# Substitutions in a nanobody modelled against TonB

A valine on a strand of the target, the energy transducer TonB from Desulfovibrionaceae, stood out in the site because both framework and loop residues of the starting nanobody converged on it. Computation, not experiment, underlies every structure and outcome reported here.

Target sequence: MPPSAHVGQGPAAPVPGRVGAFLAYEMDQVDQRPSIVRRSSVEYPSRARRRAIEGRVVVQLVVDTEGRARECRIRSAEPGGWFEEAALAAAEKMRFMPGRIKGKAVNTVVLVPFSFSLR

Starting nanobody: EVQLVESGGGLVQPGRSLTLSCAASGFTVSTSLMGWYRQAPGKQRELVAAIINDSTNYADSVKGRFTISRDNAKNSIYLQMNSLRPEDTALYYCAKLDASFNVISPGDDYDYWGQGTQVTVSS

In silico complex, binder last:
Amino acid sequence: MPPSAHVGQGPAAPVPGRVGAFLAYEMDQVDQRPSIVRRSSVEYPSRARRRAIEGRVVVQLVVDTEGRARECRIRSAEPGGWFEEAALAAAEKMRFMPGRIKGKAVNTVVLVPFSFSLR
Amino acid sequence: EVQLVESGGGLVQPGRSLTLSCAASGFTVSTSLMGWYRQAPGKQRELVAAIINDSTNYADSVKGRFTISRDNAKNSIYLQMNSLRPEDTALYYCAKLDASFNVISPGDDYDYWGQGTQVTVSS
Repeated sequence: MPPSAHVGQGPAAPVPGRVGAFLAYEMDQVDQRPSIVRRSSVEYPSRARRRAIEGRVVVQLVVDTEGRARECRIRSAEPGGWFEEAALAAAEKMRFMPGRIKGKAVNTVVLVPFSFSLR
Repeated sequence: EVQLVESGGGLVQPGRSLTLSCAASGFTVSTSLMGWYRQAPGKQRELVAAIINDSTNYADSVKGRFTISRDNAKNSIYLQMNSLRPEDTALYYCAKLDASFNVISPGDDYDYWGQGTQVTVSS
């Protein structure tokens, strides 16, 4: 007989995970994803520009229920040691529309990619 | 060509109300991230309110006093400003914001801005 009984669940409500001091949802768990409403300018570090170094940084952060960036951390940097401080400084000044589940603002983990290229 | 035209600014006494309007062309406001920003003399431009779909966000300093809204048929957004205070005096800008989390680069700016409408709150 194929299994037709389940030990207890229909579809489960999303469950947040812990990120530092926050319980936060992933982007795919929310009904409305966060959107950037204040983009901080990103400065090209002068020593990287002088040496023609280019790179990419991904910052992980929590968008809180007020749309502020919390727990900003470097997820990846290629190359390391050149762009992290610039990316973190920009990310910390960003503002967002918060993520929402059923119309209520929730903390949401987002990844924010930065690219540093020269013409 | 994206264009944003603000109107409705003026001189008002503290405690009064104003409604700002922003008529948009070259894109559809109903699916766009739109915002009102303001800049007082000697200060940086700051977010006042933003709207996308049915969701809104407000600066702490204006919560409960200001309301952003959208009229899709007129392709316009509005800012209802109640209980105005002298510190609300500023040049108010309508903006179309880039909502994407696509790559952020130095020098890139995908936001579009109107020329602004002046709001002055004084006795």

That valine, Val37, lay against binder Leu33, Leu47 and Leu97, and its backbone hydrogen-bonded to binder Tyr37. The binder's CDR2 loop met target Gln32, Met97 and Arg100, while CDR3 followed the target strand from Val110 to Ser115.

## 1. Position 102

The variant with arginine in place of Asn102 showed essentially no change in predicted affinity. Both residues, in CDR3, only grazed target Pro113, so the added charge apparently found no partner. The starting nanobody remained the working design.

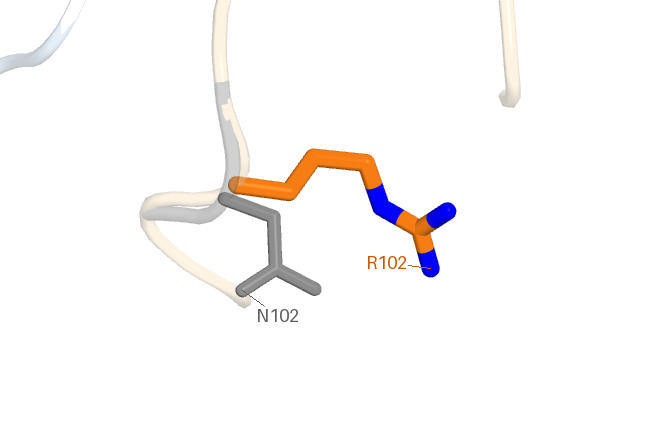
Arginine (orange) in place of Asn102 (gray), with no target residue (blue in other close-ups) near enough to draw. Dashes in these pictures mark polar contacts in a single prediction; the discussion ignores those that don't recur across predictions.

## 2. Positions 33, 50 and 104

Relative to the working design, tryptophan in place of Leu33, valine in place of Ala50 and tryptophan in place of Ile104 made a far poorer predicted binder. Leu33 and Ala50 had adjoined target Val37, while Ile104 had rested against target Met94, Val112 and Phe114. Enlarging all three may have crowded the interface, but no reliable pose emerged to show this.

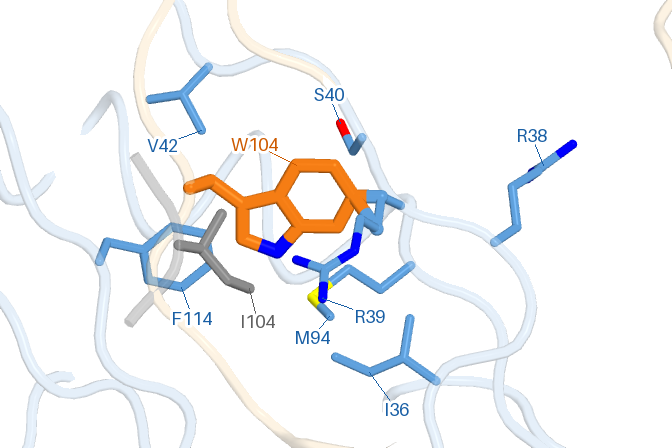
Tryptophan in place of Ile104, with target residues including Ile36, Met94 and Phe114.

## 3. Position 106

With leucine in place of Pro106, modelled binding probably persisted unchanged, and the substitution was not kept. This CDR3 position lost its packing against target Val42, Tyr44 and Phe116, which suggested that those contacts were dispensable. Target Arg39 also switched its salt bridge from binder Asp98 to Asp111.

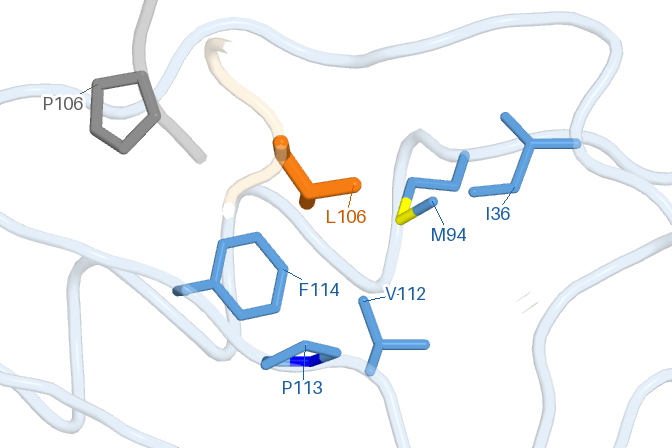
Leucine in place of Pro106, with the old binder laid onto the new pose and target Ile36, Met94 and Val112 to Phe114.

## 4. Positions 55 and 105

Introduced into the working design, methionine in place of Ser55 and arginine in place of Ser105 roughly preserved predicted binding. Methionine exchanged hydrogen bonds to target Gln32 and Arg100 for packing alone, while arginine turned a marginal contact with target Ser115 into packing and a hydrogen bond. The effects may have been small or offsetting, and neither substitution was kept.

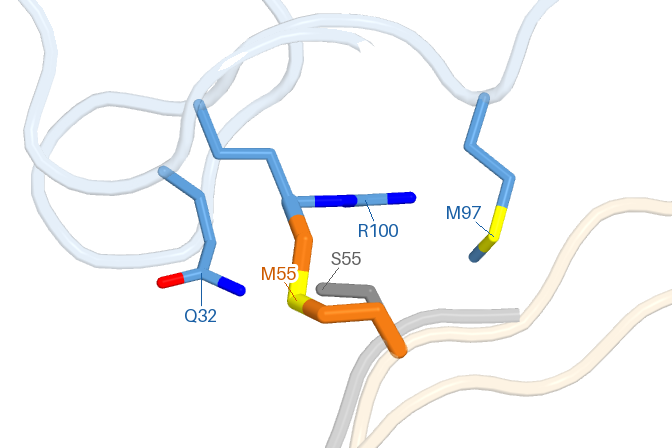
Methionine in place of Ser55, with target Gln32, Met97 and Arg100.

## 5. Positions 54 and 57

The variant with serine in place of Asp54 and leucine in place of Asn57 gained predicted affinity and became the working design. In CDR2, position 54 had no lasting target contact before or after. Leucine gave up asparagine's hydrogen bond to the backbone of target Phe96 but still lay against Met97. A nonpolar partner may suit that methionine better, although neither substitution was tested alone.

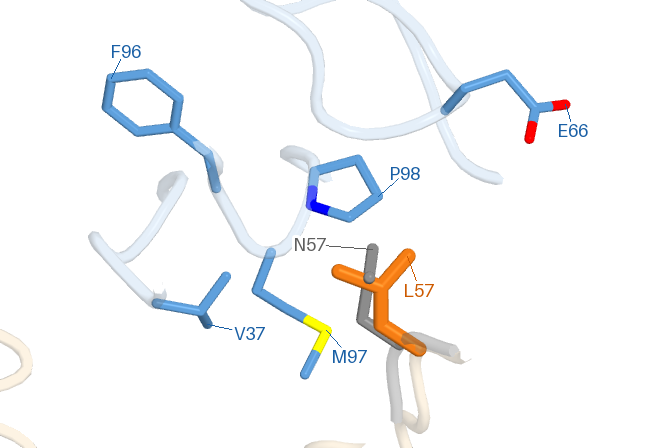
Leucine in place of Asn57, with target residues including Phe96, Met97 and Pro98.

## 6. Positions 99, 105 and 106

Tyrosine in place of Ala99, asparagine in place of Ser105 and arginine in place of Pro106 made a much poorer predicted binder than the working design. Ala99 had brushed target Ser35, Ser105 had bonded to the backbone of target Ser115, and Pro106 had covered a largely nonpolar patch. The variant could not be placed reliably, leaving the cause unresolved.

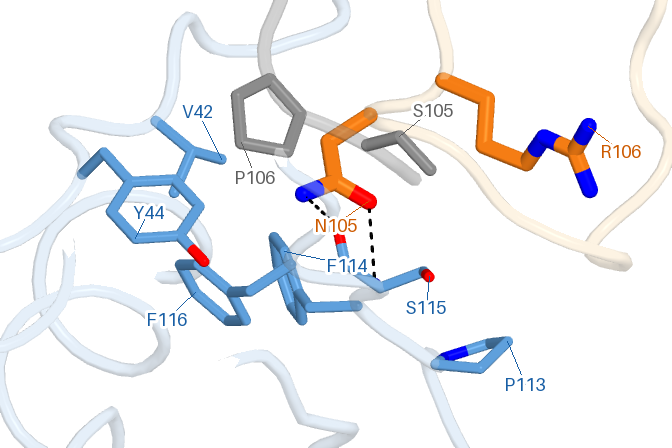
Asparagine in place of Ser105 and arginine in place of Pro106, with target residues including Val42, Tyr44 and Ser115.

## 7. Positions 101, 104 and 105

With leucine in place of Phe101, leucine in place of Ile104 and proline in place of Ser105, modelled binding probably improved, and all three were carried forward. Leu101 kept contact with target Ser35, Ile36, Phe96 and Val110, exchanging Pro34 for Met27. Position 104 lost its hydrophobic packing and its backbone hydrogen bonds to target Pro113 and Ser115. Pro105 rested against Ser115, where serine had made a hydrogen bond. CDR3 appeared to have resettled along the strand, and this variant alone could not apportion the gain.

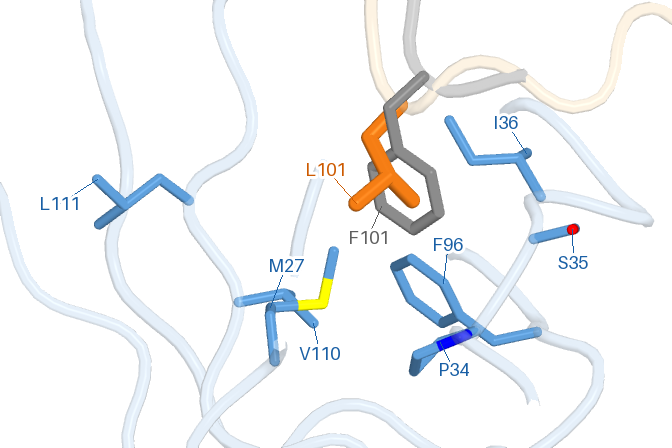
Leucine in place of Phe101, with target residues including Met27, Phe96 and Val110.

## 8. Positions 56 and 100

Built into the working design, asparagine in place of Thr56 and alanine in place of Ser100 loosened predicted binding. Position 56 still only skimmed target Met97 and Arg100, while position 100 stayed near target Ile36 and lost a faint contact with Arg39. These small differences did not explain the loss.

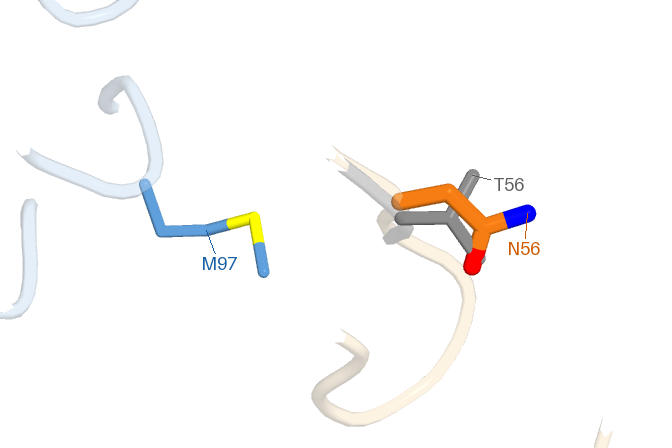
Asparagine in place of Thr56, with target Met97.

## 9. Position 101

The variant with phenylalanine in place of Leu101 showed a large loss in predicted affinity. The restored ring regained target Pro34 but lost Phe96, and binder Pro105 no longer leaned on target Ser115. The remodelled loop seemingly accommodated branched leucine better than a larger, flat ring, and leucine stayed.

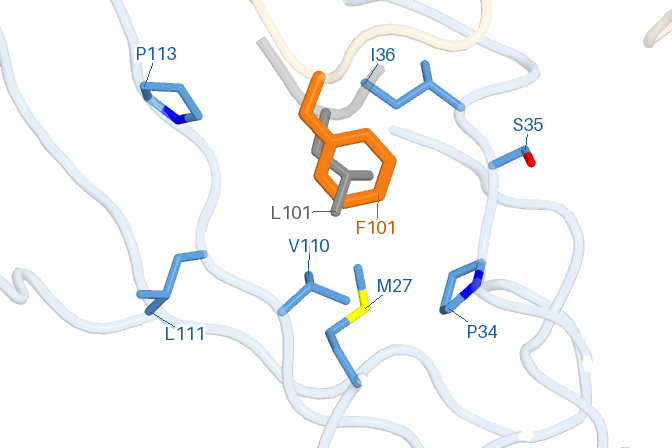
Phenylalanine in place of Leu101, with target residues including Met27, Pro34 and Val110.

## 10. Position 55

Relative to the working design, glycine in place of Ser55 made a better predicted binder and was adopted. Serine's hydrogen bonds to target Gln32 and Arg100 disappeared, leaving only glancing contact with Met97 and Arg100. The contacts did not account for the gain, though glycine's backbone freedom may have eased the CDR2 turn.

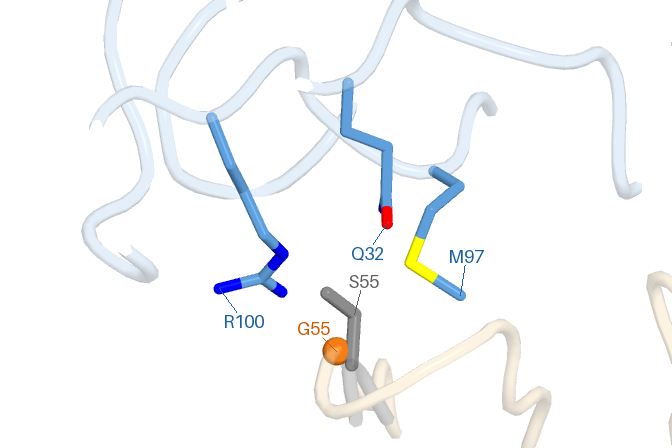
Glycine in place of Ser55, with target Gln32, Met97 and Arg100.

## 11. Position 100

With aspartate in place of Ser100, modelled binding probably deteriorated sharply. Serine had lightly touched target Ile36, whereas aspartate found no stable partner, and binder Pro105 lost its packing against target Ser115. An unpaired charge may have disturbed CDR3.

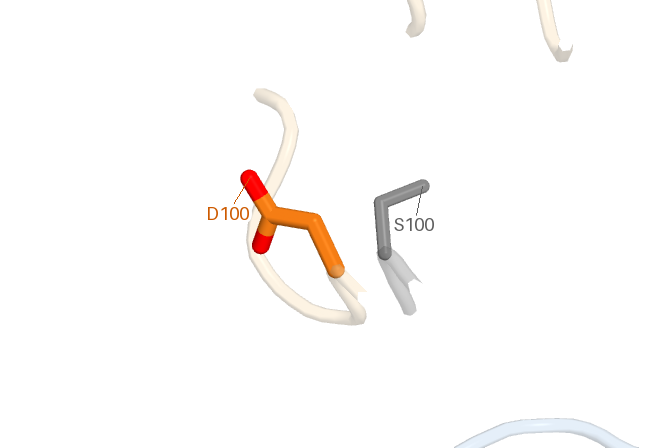
Aspartate in place of Ser100, with no target residue near enough to draw.

## 12. Positions 52, 53 and 108

Introduced together, aspartate in place of Ile52, arginine in place of Asn53 and serine in place of Asp108 weakened predicted binding. Asp52 kept contact with target Met97 and bonded to Gln32, while Arg53 lost asparagine's bond to that glutamine. Ser108 forfeited a salt bridge with target Arg119, and binder Thr56 lost its backbone bond to target Arg100. Any of these losses, or the new charge beside methionine, could have contributed.

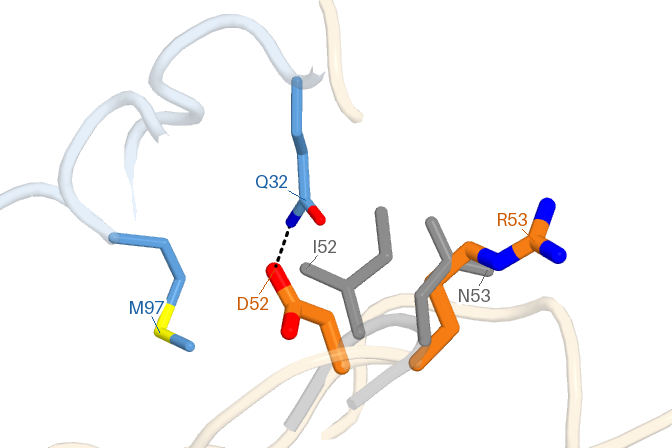
Aspartate in place of Ile52 and arginine in place of Asn53, with target Gln32 and Met97.

## 13. Positions 55, 99 and 101

The variant with asparagine in place of Gly55, serine in place of Ala99 and valine in place of Leu101 suffered a large loss in predicted affinity and had no dependable pose. The Ala99 backbone had bonded to target Ser35, and Leu101 had reached target Met27, Phe96 and Val110. Valine may have been too short, but its effect was not isolated.

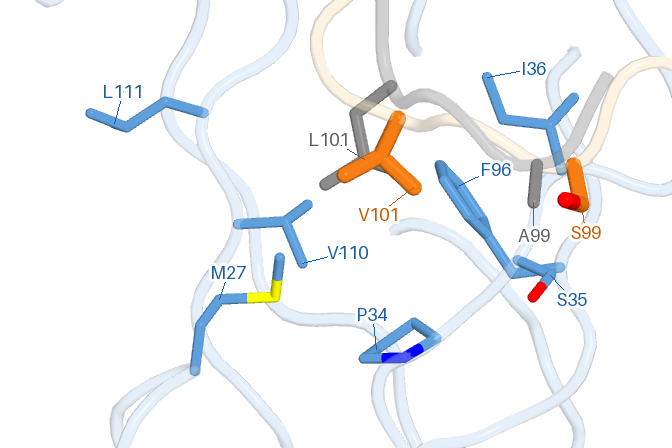
Valine in place of Leu101 and serine in place of Ala99, with target residues including Met27, Ser35 and Phe96.

## 14. Position 105

Glutamate in place of Pro105 made a far poorer predicted binder than the working design. It traded packing against target Ser115 for a hydrogen bond to Ser117. Meanwhile, binder Val103 lost its contacts with target Met94 and Phe114 and its backbone pairing with Pro113. The new bond apparently could not offset this disruption along the strand.

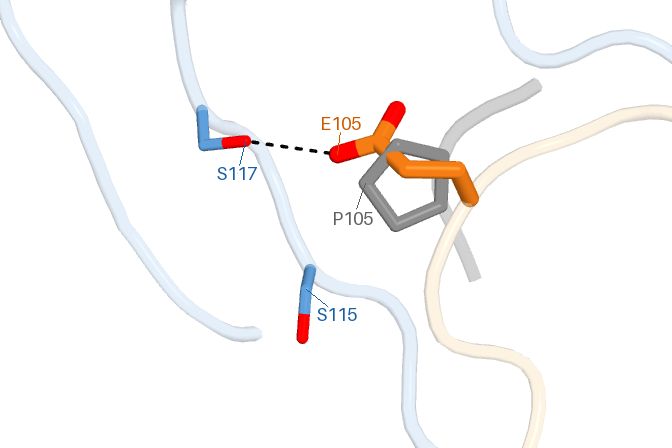
Glutamate in place of Pro105, with target Ser115 and Ser117.

## 15. Positions 56 and 101

With isoleucine in place of Thr56 and valine in place of Leu101, modelled binding probably deteriorated greatly, and the pose was uncertain. The Thr56 backbone had bonded to target Arg100, and Leu101 had occupied the patch around target Phe96. Valine again accompanied a large loss, although isoleucine could also have been responsible.

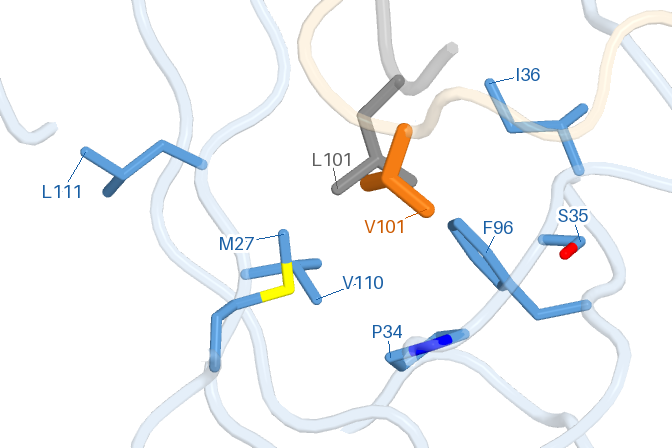
Valine in place of Leu101, with target residues including Met27, Phe96 and Val110.

## 16. Positions 101 and 105

Built into the working design, lysine in place of Leu101 and threonine in place of Pro105 greatly loosened predicted binding. No trustworthy pose resulted. A charge would plausibly be unwelcome among target Met27, Phe96 and Val110, but removing the proline beside target Ser115 may also have mattered.

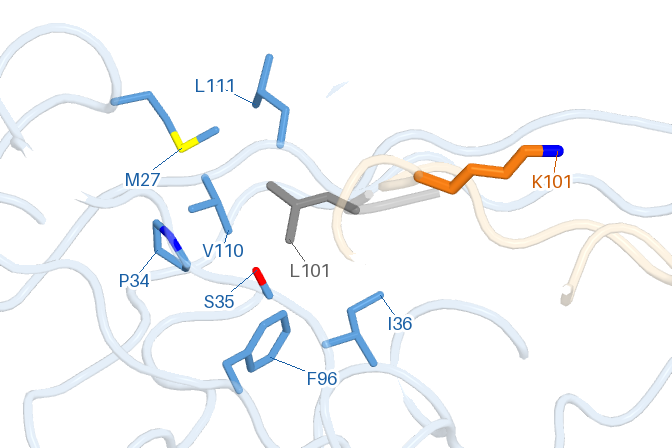
Lysine in place of Leu101, laid onto the earlier design's pose, with target residues including Met27, Phe96 and Val110.

## 17. Position 105

The variant with serine in place of Pro105 lost predicted affinity. Packing against target Ser115 gave way to a hydrogen bond between the backbones, and binder Asp98 regained its salt bridge with target Arg39. Proline prevailed despite these added bonds, perhaps because its ring held CDR3 in a suitable shape.

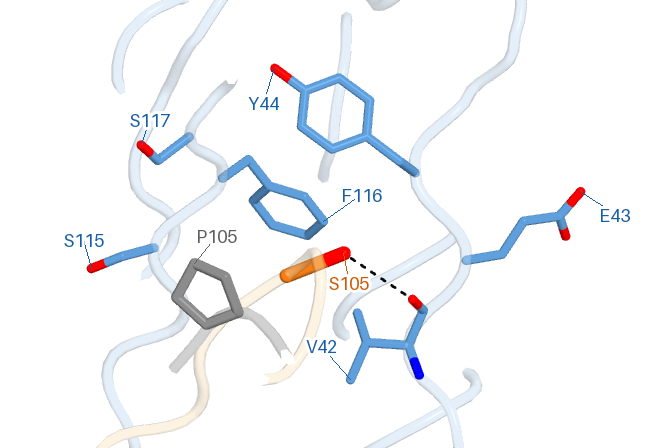
Serine in place of Pro105, with target Val42 to Tyr44 and Ser115 to Ser117.

## 18. Positions 53 and 55

Relative to the working design, tyrosine in place of Asn53 and tryptophan in place of Gly55 made a much poorer predicted binder. Asn53 had bonded to target Gln32, and Gly55 had sat near target Met97 and Arg100. Two aromatic rings may have overfilled the turn, though no secure pose confirmed this.

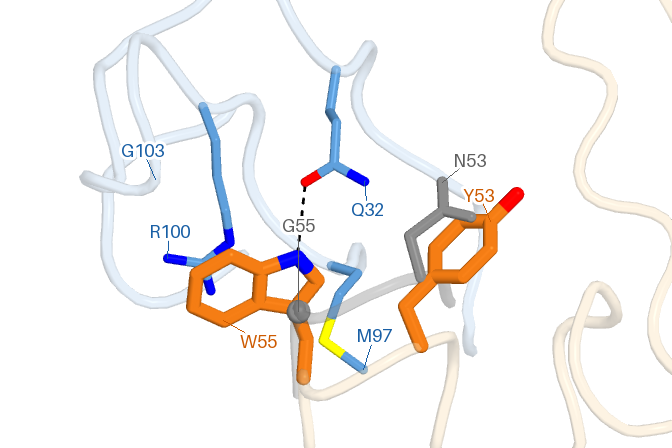
Tryptophan in place of Gly55 and tyrosine in place of Asn53, with target Gln32, Met97, Arg100 and Gly103.

## What the predictions favored

Variant 10 was best overall, with far better predicted binding than the start and a confidently modelled interface. It carried the new residues Ser54, Gly55, Leu57, Leu101, Leu104 and Pro105.

Final nanobody: EVQLVESGGGLVQPGRSLTLSCAASGFTVSTSLMGWYRQAPGKQRELVAAIINSGTLYADSVKGRFTISRDNAKNSIYLQMNSLRPEDTALYYCAKLDASLNVLPPGDDYDYWGQGTQVTVSS

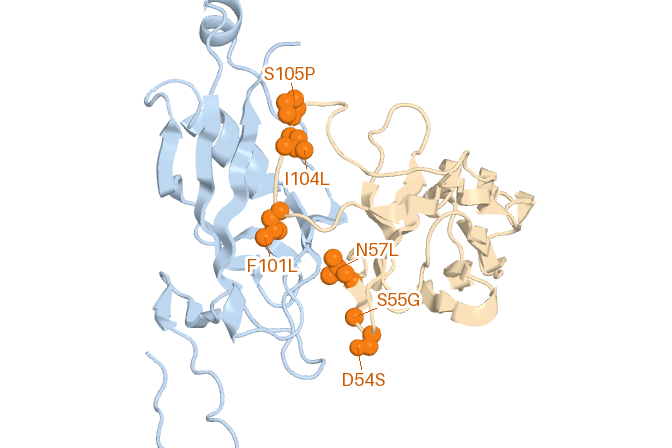
The final complex, with the target pale blue, the binder pale orange and side chains that differ from the start as orange spheres.

The predictions favored a largely aliphatic interface. Binder Leu33, Leu47, Ala50 and Leu97 joined Tyr37 around target Val37, while binder Ile52 and Leu57 covered target Met97. Binder Val103 lay against target Met94 and Phe114 and paired with the strand's backbone. Polar support came from binder Asn53, Asp108 and Asp111, which met target Gln32, Arg119 and Arg39, respectively.

Single substitutions gave the clearest preferences: leucine over phenylalanine at binder position 101, proline over serine or glutamate at 105, glycine over serine at 55, and serine over aspartate at 100. Combined substitutions argued less directly against valine or lysine at 101, and against added bulk around target Val37 or aromatic rings in the CDR2 turn. Overall, the predictions appeared to favor side-chain fit and loop shape over additional hydrogen bonds.